A site made largely of β-strands poses a double chemical problem: its exposed backbone needs hydrogen-bond partners, and the mostly nonpolar side chains nearby need cover from water. The target here is a fimbrial-type adhesion domain-containing protein from Comamonas kerstersii, and the binder is a 75-residue miniprotein. All structures are computer models, and all binding outcomes are predictions drawn from them, not measurements.

Target sequence: MLPSVAQSDLAGGVGNTAGETKFTIEVTGCTPSQTAESFKTVFSAVGPVTTNGNLDNTSANGATGVSLQLFDDAANQAMPLSNGPAEASPFTLEANSSSTSATYTVRYYSESTAPTVGPVSGAVMYAVRYE

Starting binder: DVTISLSPKDLGRFMLVYSDNGDFPFYVTEGPGDKVKVKIKYKDKDKNKEIEKEIEYRKEDGEYKIYDIKTKEKN

The predicted pose of the binder on its target:
């Protein structure tokens, strides 16, 4: 669920961001072991990707000049999708633990100096696997 | 903010749709077996109420479809 933001939060330049929304991928029910294990999330775009590597707005009659950027919170870096799937930083199941998690951010991103108002939607495919 | 919980048996490939209209569609596109279960937790933005959905998908004709949804609400 993305928050509503004002057009003024994004206007005035390419690369402004707003409406940060966190999502957490949690792996639970793991068998505890004496050895730590690592997981990695790989993100792929569903639909068009902007030249800045972001999810282009797929909402019919929606906002123009606005995209959704994926951000790897742990690495403090955007995850551009221009060249295929983006690999997020690994996250670790600690020894003797049964669960672990990683947190990422999706945010509005200005692709234009004058984005328009309207609904925004986008989709991302992700895979979680042992590293 | 949303939390998506998986067990190691359910690791696979998932599609998450982001929208500003309050819907929360979550799709399974590829998984390790006939069934995938995920747990999705989020707060209702109108109230400080936590919503938890446990969704079971089953593979039919090569595509995972929703089989069951269990929803809990907590203040």
């Amino acid at each position: 669920m993305l928050p509503s933001v004002a057009q003024s939060d994004l206007a005035g330049g390419v690369g402004n961001t707003a409406g940060e929304t966190k999502f957490t991928i949690e792996v639970t029910g793991c068998t505890p072991s004496q050895t730590a294990e690592s997981f990695k999330t790989v993100f792929s775009a569903v639909g068009p990707v902007t030249t800045n590597g972001n999810l282009d707005n797929t909402s019919a009659n929606g906002a123009t000049g606005v995209s959704l950027q994926l951000f790897d919170d742990a690495a403090n870096q955007a995850m551009p999708l221009s060249n295929g799937p983006a690999e997020a930083s690994p996250f670790t199941l600690e020894a003797n633990s049964s669960s672990t998690s990683a947190t990422y951010t999706v945010r509005y991103y200005s692709e234009s100096t004058a984005p328009t108002v309207g609904p925004v939607s986008g989709a991302v495919m992700y895979a979680v696997r042992y590293e | 903010d949303v939390t998506i919980s998986l067990s190691p048996k359910d690791l696979g490939r998932f599609m998450l749709v982001y929208s500003d209209n309050g819907d929360f569609p979550f799709y399974v596109t590829e998984g390790p077996g006939d069934k995938v279960k995920v747990k999705i937790k989020y707060k209702d933005k109108d109230k400080n109420k936590e919503i938890e959905k446990e969704i079971e998908y089953r593979k039919e004709d090569g595509e995972y479809k929703i089989y069951d949804i269990k929803t809990k609400e907590k203040n």

The binder's first strand pairs with the target from Lys22 to Thr28, and its second with the target from Gly122 to Tyr126. Each step alters the parent, meaning the best binder so far.

With Phe26→His introduced, predicted affinity rises, and the variant becomes the parent. On the binder's third strand, phenylalanine rests against target Tyr126. Histidine keeps that contact and adds a hydrogen bond, so a ring with polar nitrogens probably suits this tyrosine better. The gain comes even though binder Arg13 now lies near the like-charged target Arg129.

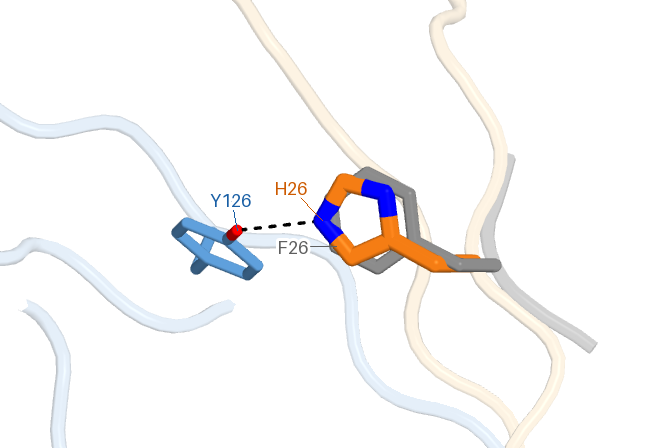
Phe26→His beside target Tyr126, with the old side chain in gray, the new one in orange and target residues in blue. These views use one predicted model apiece and draw its polar contacts as dashes; the text counts only contacts that most of the models share.

For Arg13→Gly + Phe14→Leu, the computed verdict is much worse binding, and the parent stays. In the parent's second strand, Arg13 touches target Met125, while Phe14 lies against target Tyr126 and pairs with its backbone. The variant cannot be placed reliably. Either glycine's flexibility or the missing ring could be responsible.

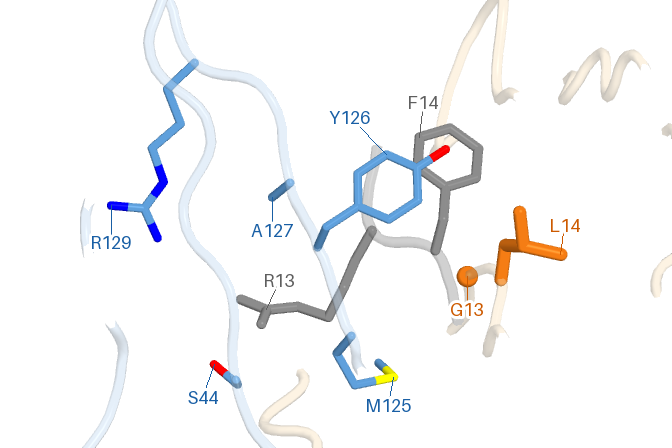
Arg13→Gly + Phe14→Leu laid onto the parent's pose, near target Met125, Tyr126 and Arg129.

Phe14→Val alone appears to leave predicted affinity far lower, and it is dropped. No dependable binding arrangement emerges, although valine generally favors strands. This suggests that backbone pairing is not enough here, and that the aromatic ring against target Tyr126 matters.

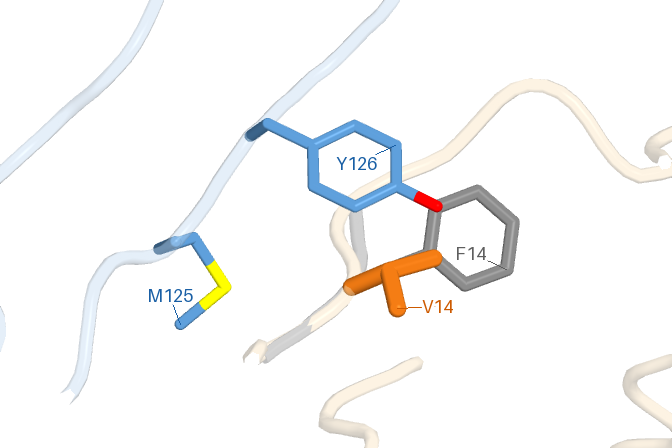
Phe14→Val beside target Met125 and Tyr126.

The modelled effect of Asp20→Glu on binding is strongly negative, so aspartate stays. In the loop after the binder's second strand, it touches target Pro119 and Val120 and hydrogen-bonds to the Val120 backbone. With glutamate, the binder's position becomes uncertain. Since the charge is the same, the extra methylene may be too much for a snug site.

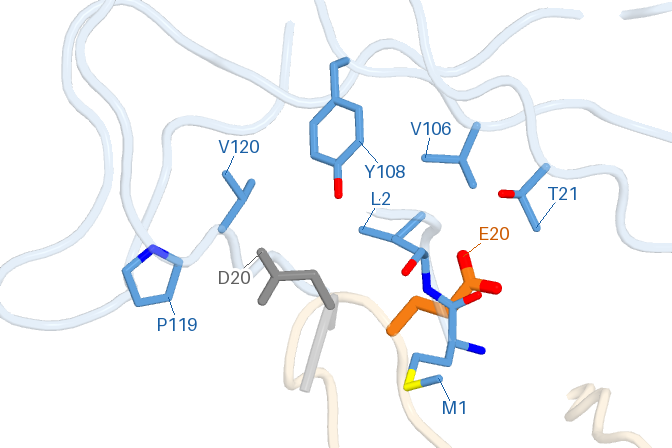
Asp20→Glu laid onto the parent's pose, near target Tyr108, Pro119 and Val120.

Leu11→His makes for a much weaker binder in the prediction and is set aside. Leucine, in the loop joining the first two strands, contacts target Val128, whereas the variant has no reliable placement. A polar imidazole is probably a poor match for this greasy patch.

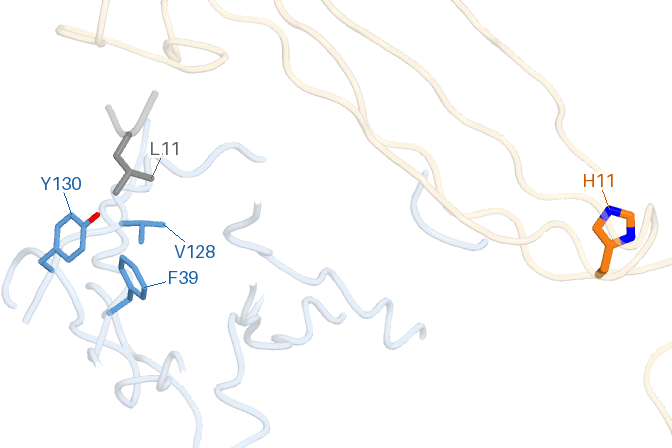
Leu11→His laid onto the parent's pose, near target Phe39, Val128 and Tyr130.

With Ser19→Ile in place, computed affinity falls, and the parent stands. Serine, at the end of the second strand, pairs through its backbone with target Leu2. Isoleucine pairs with target Gly122 instead and touches target Leu2, Leu68 and Val106. Binder Leu6 and Leu11 gain contacts, but binder Pro8 loses target Val27, and binder Arg13 leaves target Met125 and Arg129. The altered backbone pairing may cost more than the added nonpolar contact returns.

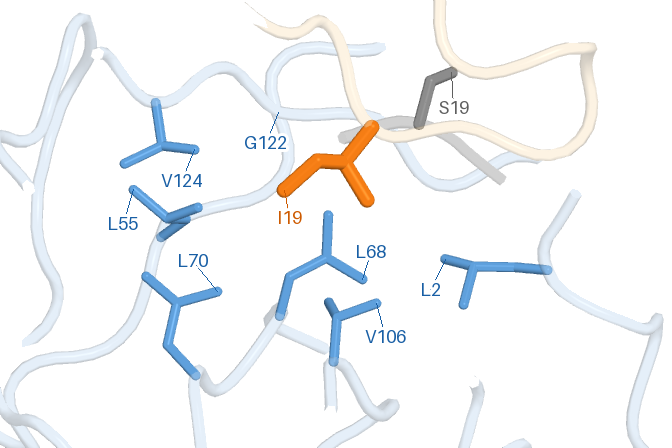
Ser19→Ile with the parent laid onto the new pose, near target Leu2, Leu68, Val106 and Gly122.

Gly12→Leu seems to leave expected affinity far lower and is not kept. This loop glycine only grazes target Tyr126, Ala127 and Val128, and the variant yields no trustworthy complex. Such faint contacts do not explain the loss; perhaps the loop needs a backbone shape that glycine adopts most easily.

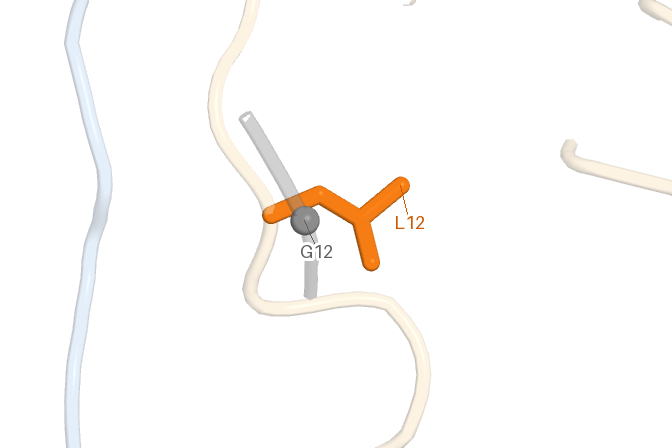
The Gly12→Leu site, with no target residue close enough to be drawn.

The predicted effect of Ser5→Tyr on binding is sharply negative, and serine remains. On the first strand, serine hydrogen-bonds to target Glu26. The tyrosine variant has no well-defined bound position. Its hydroxyl sits at the end of a bulky ring, presumably too far out to serve the same role.

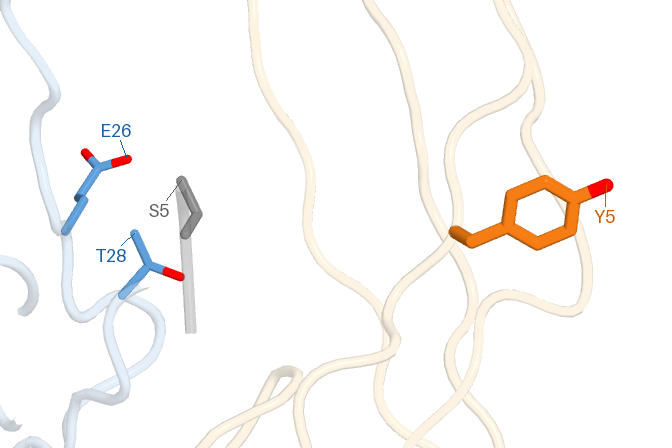
Ser5→Tyr laid onto the parent's pose, beside target Glu26 and Thr28.

Tyr18→Phe renders the binder more potent in the model and gives a new parent. Both rings reach from the second strand into a pocket of target Leu2, Phe23, Leu55, Leu70, Val106 and Val124. Backbone pairing with target Gly122 persists, and a backbone hydrogen bond to target Ser121 appears. Binder Phe24 also picks up target Leu2, while binder Pro8 loses target Gly29. The likely benefit is that a hydroxyl no longer has to be buried among nonpolar side chains.

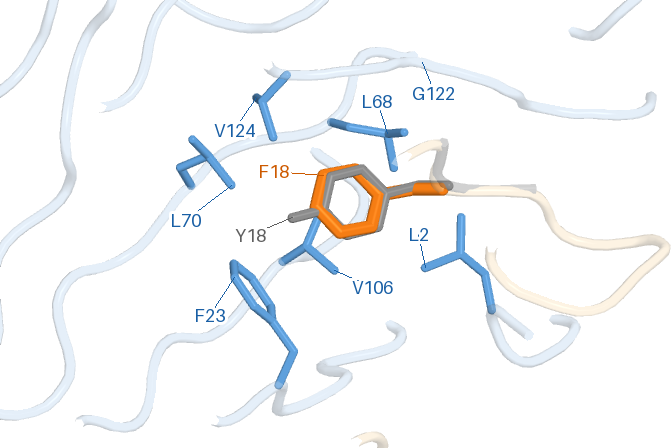
Tyr18→Phe among target Leu2, Phe23, Leu70, Val106 and Val124.

Once Leu11→Phe is introduced, modelled affinity rises, and the replacement is carried forward. The parent's leucine contacts only target Val128, whereas phenylalanine also reaches target Val27, Phe39 and Tyr130. Taken with the histidine result, this suggests that the patch rewards a broad nonpolar surface and that ring shape alone is insufficient.

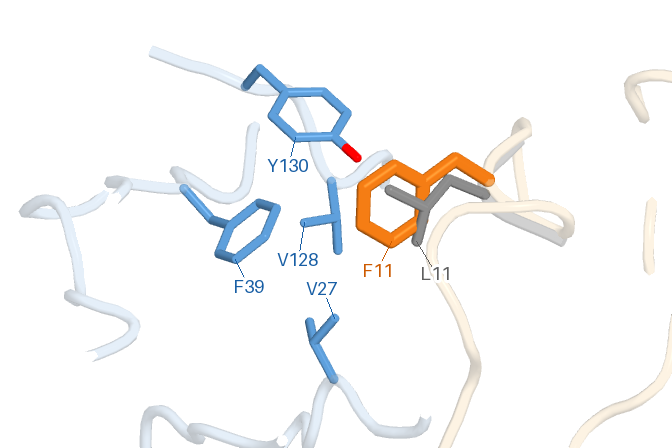
Leu11→Phe among target Val27, Phe39, Val128 and Tyr130.

The verdict on Gly12→Tyr is much weaker predicted binding, so glycine stays. Tyrosine merely brushes target Tyr126 and Ala127, and the neighboring binder Phe11 loses its hold on target Val27, Phe39 and Val128. A bulky side chain here plausibly distorts the loop, which would also account for the leucine result.

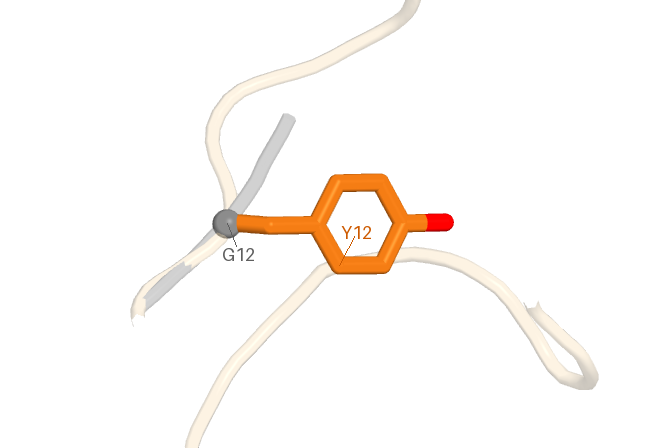
The Gly12→Tyr site, with no target residue near enough to be drawn.

Leu6→Phe appears to leave computed affinity higher, and this design becomes the parent. Leucine's contribution on the first strand is backbone pairing with target Glu26 and Thr28. Phenylalanine preserves it and lays its ring against target Ile25, Tyr126 and Val128, while binder Ser5 settles against target Glu26. The larger side chain probably helps by bridging the two target strands.

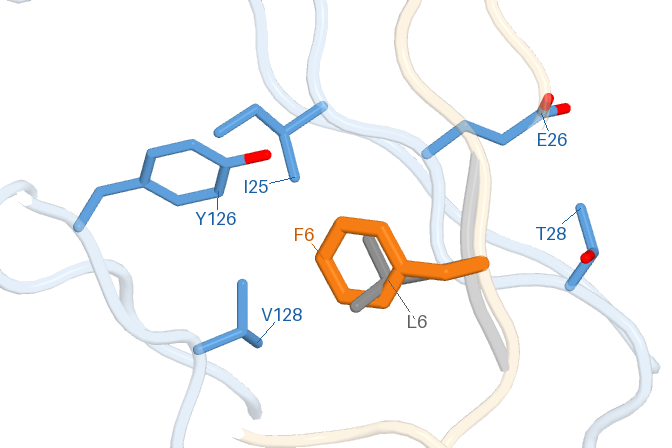
Leu6→Phe with target Ile25, Glu26, Thr28, Tyr126 and Val128.

The expected effect of Arg13→Asn on binding is roughly neutral, and the parent is retained. Arginine leans on target Met125, whereas the shorter asparagine only skims it and its neighbors. Neither that contact nor the positive charge seems essential.

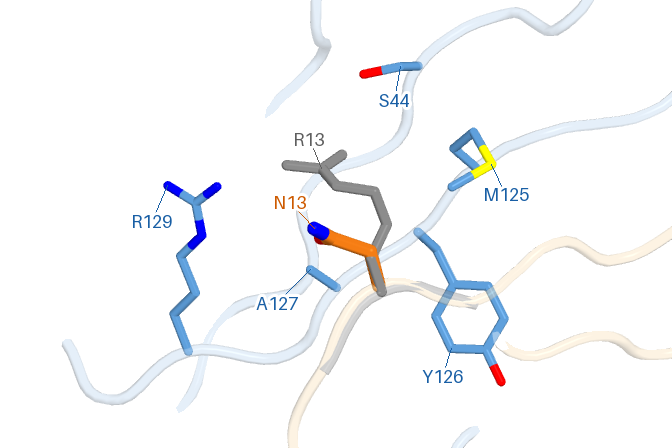
Arg13→Asn near target Met125, Tyr126, Ala127 and Arg129.

Met15→Ile + Asn21→Arg makes the binder tighter in the prediction, and both replacements pass into the parent. On the second strand, isoleucine keeps methionine's contacts with target Val46 and Met125 but gives up target Ala123. In the following loop, asparagine hardly reaches target Met1, while arginine lies against target Pro119. Binder Thr29 loosens its contact with target Met125. Isoleucine's preference for strands or the new loop contact could explain the gain, but this step cannot separate them.

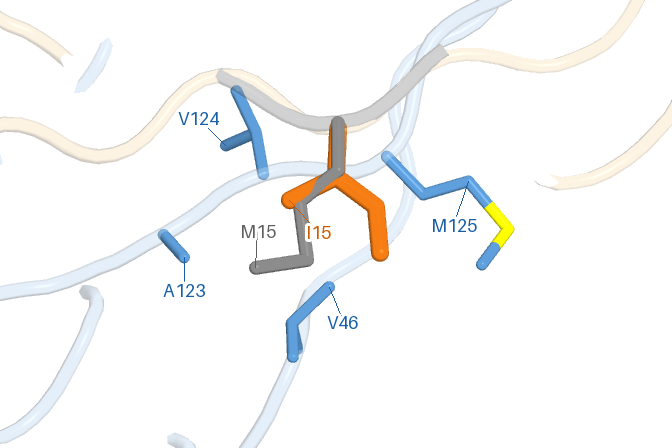
Met15→Ile beside target Val46, Ala123, Val124 and Met125.

With Phe18→Pro + Phe24→Trp introduced, predicted affinity falls steeply, and neither is kept. The parent's Phe18 fills the nonpolar pocket, and its loop residue Phe24 covers target Met1, Leu2 and Thr21. The variant finds no convincing fit. Proline removes both the aromatic ring and the backbone NH used in strand pairing, making it the likelier culprit, although tryptophan is not tested alone.

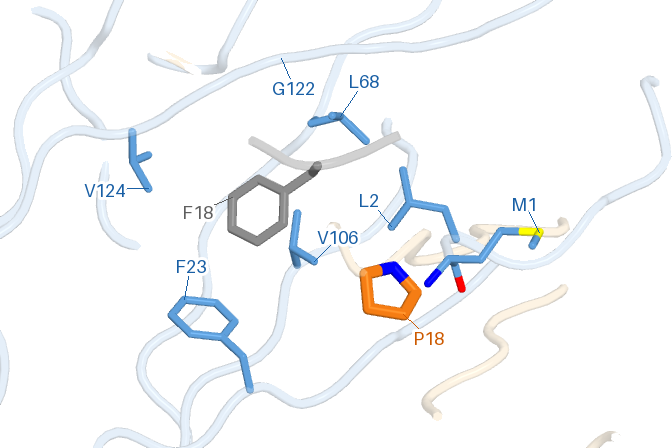
Phe18→Pro laid onto the parent's pose, near target Leu2, Phe23, Val106, Gly122 and Val124.

For Thr29→Ile, the modelled binding verdict is about steady, and the parent is unchanged. This third-strand threonine is at the very fringe of target Met125, and isoleucine makes no consistent target contact. The added nonpolar surface apparently has nothing to cover.

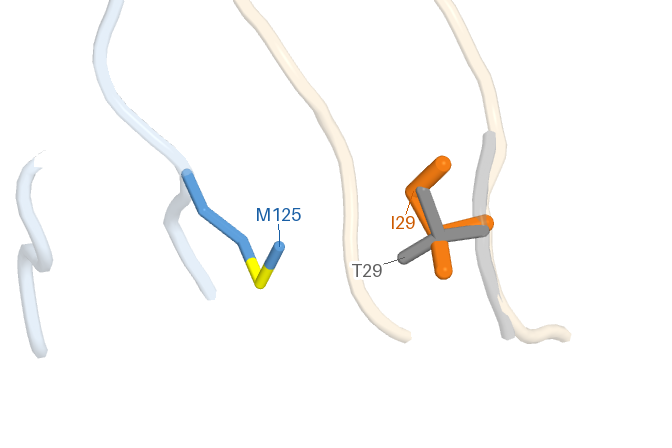
Thr29→Ile near target Met125.

Asp20→Ser seems to leave predicted affinity about where it was and is not adopted. Serine keeps the hydrogen bonds to the backbone of target Val120, while losing the close packing against target Pro119 and Val120. Alongside the glutamate result, this implies that a short hydrogen-bonding side chain matters more than negative charge.

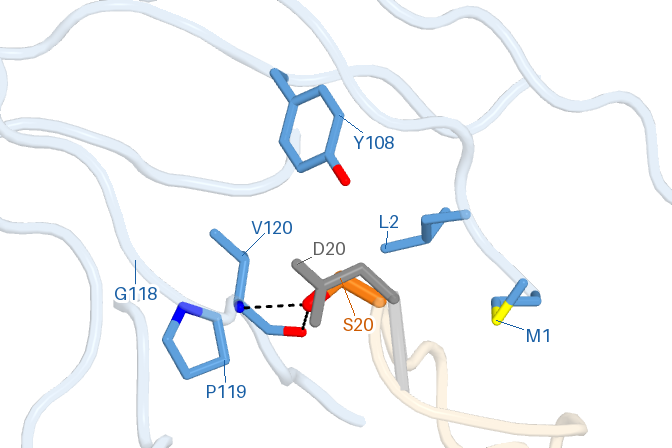
Asp20→Ser near target Tyr108, Gly118, Pro119 and Val120.

The best design overall carries Leu6→Phe + Leu11→Phe + Met15→Ile + Tyr18→Phe + Asn21→Arg + Phe26→His. It is predicted to bind far better than the starting binder, and its interface is modelled with confidence.

Final binder: DVTISFSPKDFGRFILVFSDRGDFPHYVTEGPGDKVKVKIKYKDKDKNKEIEKEIEYRKEDGEYKIYDIKTKEKN

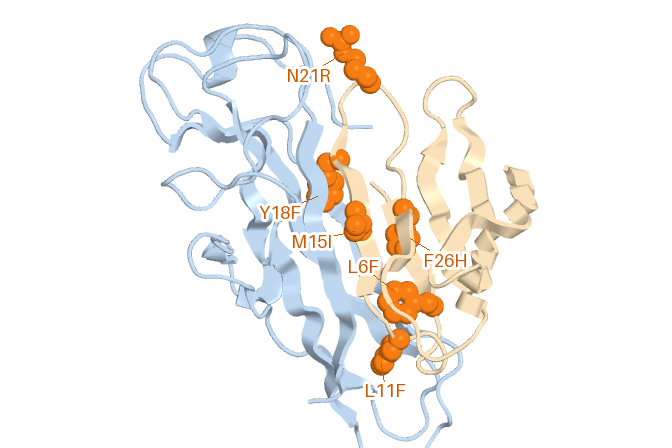
The whole final complex, with the target in pale blue, the binder in pale orange and the side chains that differ from the start as orange spheres.

The predictions favor a binder that pairs with both target strands, through binder positions 2, 4 and 6 on one side and 14, 16 and 18 on the other, and covers the nearby nonpolar surface with aromatic rings. Phenylalanine is the best residue tried at binder positions 6, 11, 14 and 18. Polar side chains fare well where they meet a specific partner: binder Ser5 with target Glu26, binder His26 with target Tyr126, and a short aspartate or serine at binder position 20 with the backbone of target Val120. Binder Ile15 and Arg21 are supported only as a pair, while asparagine at 13 and isoleucine at 29 make little difference.

Within the binder, the models argue against bulk at Gly12 or Ser5, a polar ring at 11, an aliphatic residue in place of Phe14, extra length at 20 and, probably, proline at 18. They also disfavor isoleucine at 19, where new nonpolar contacts come with a change in backbone pairing.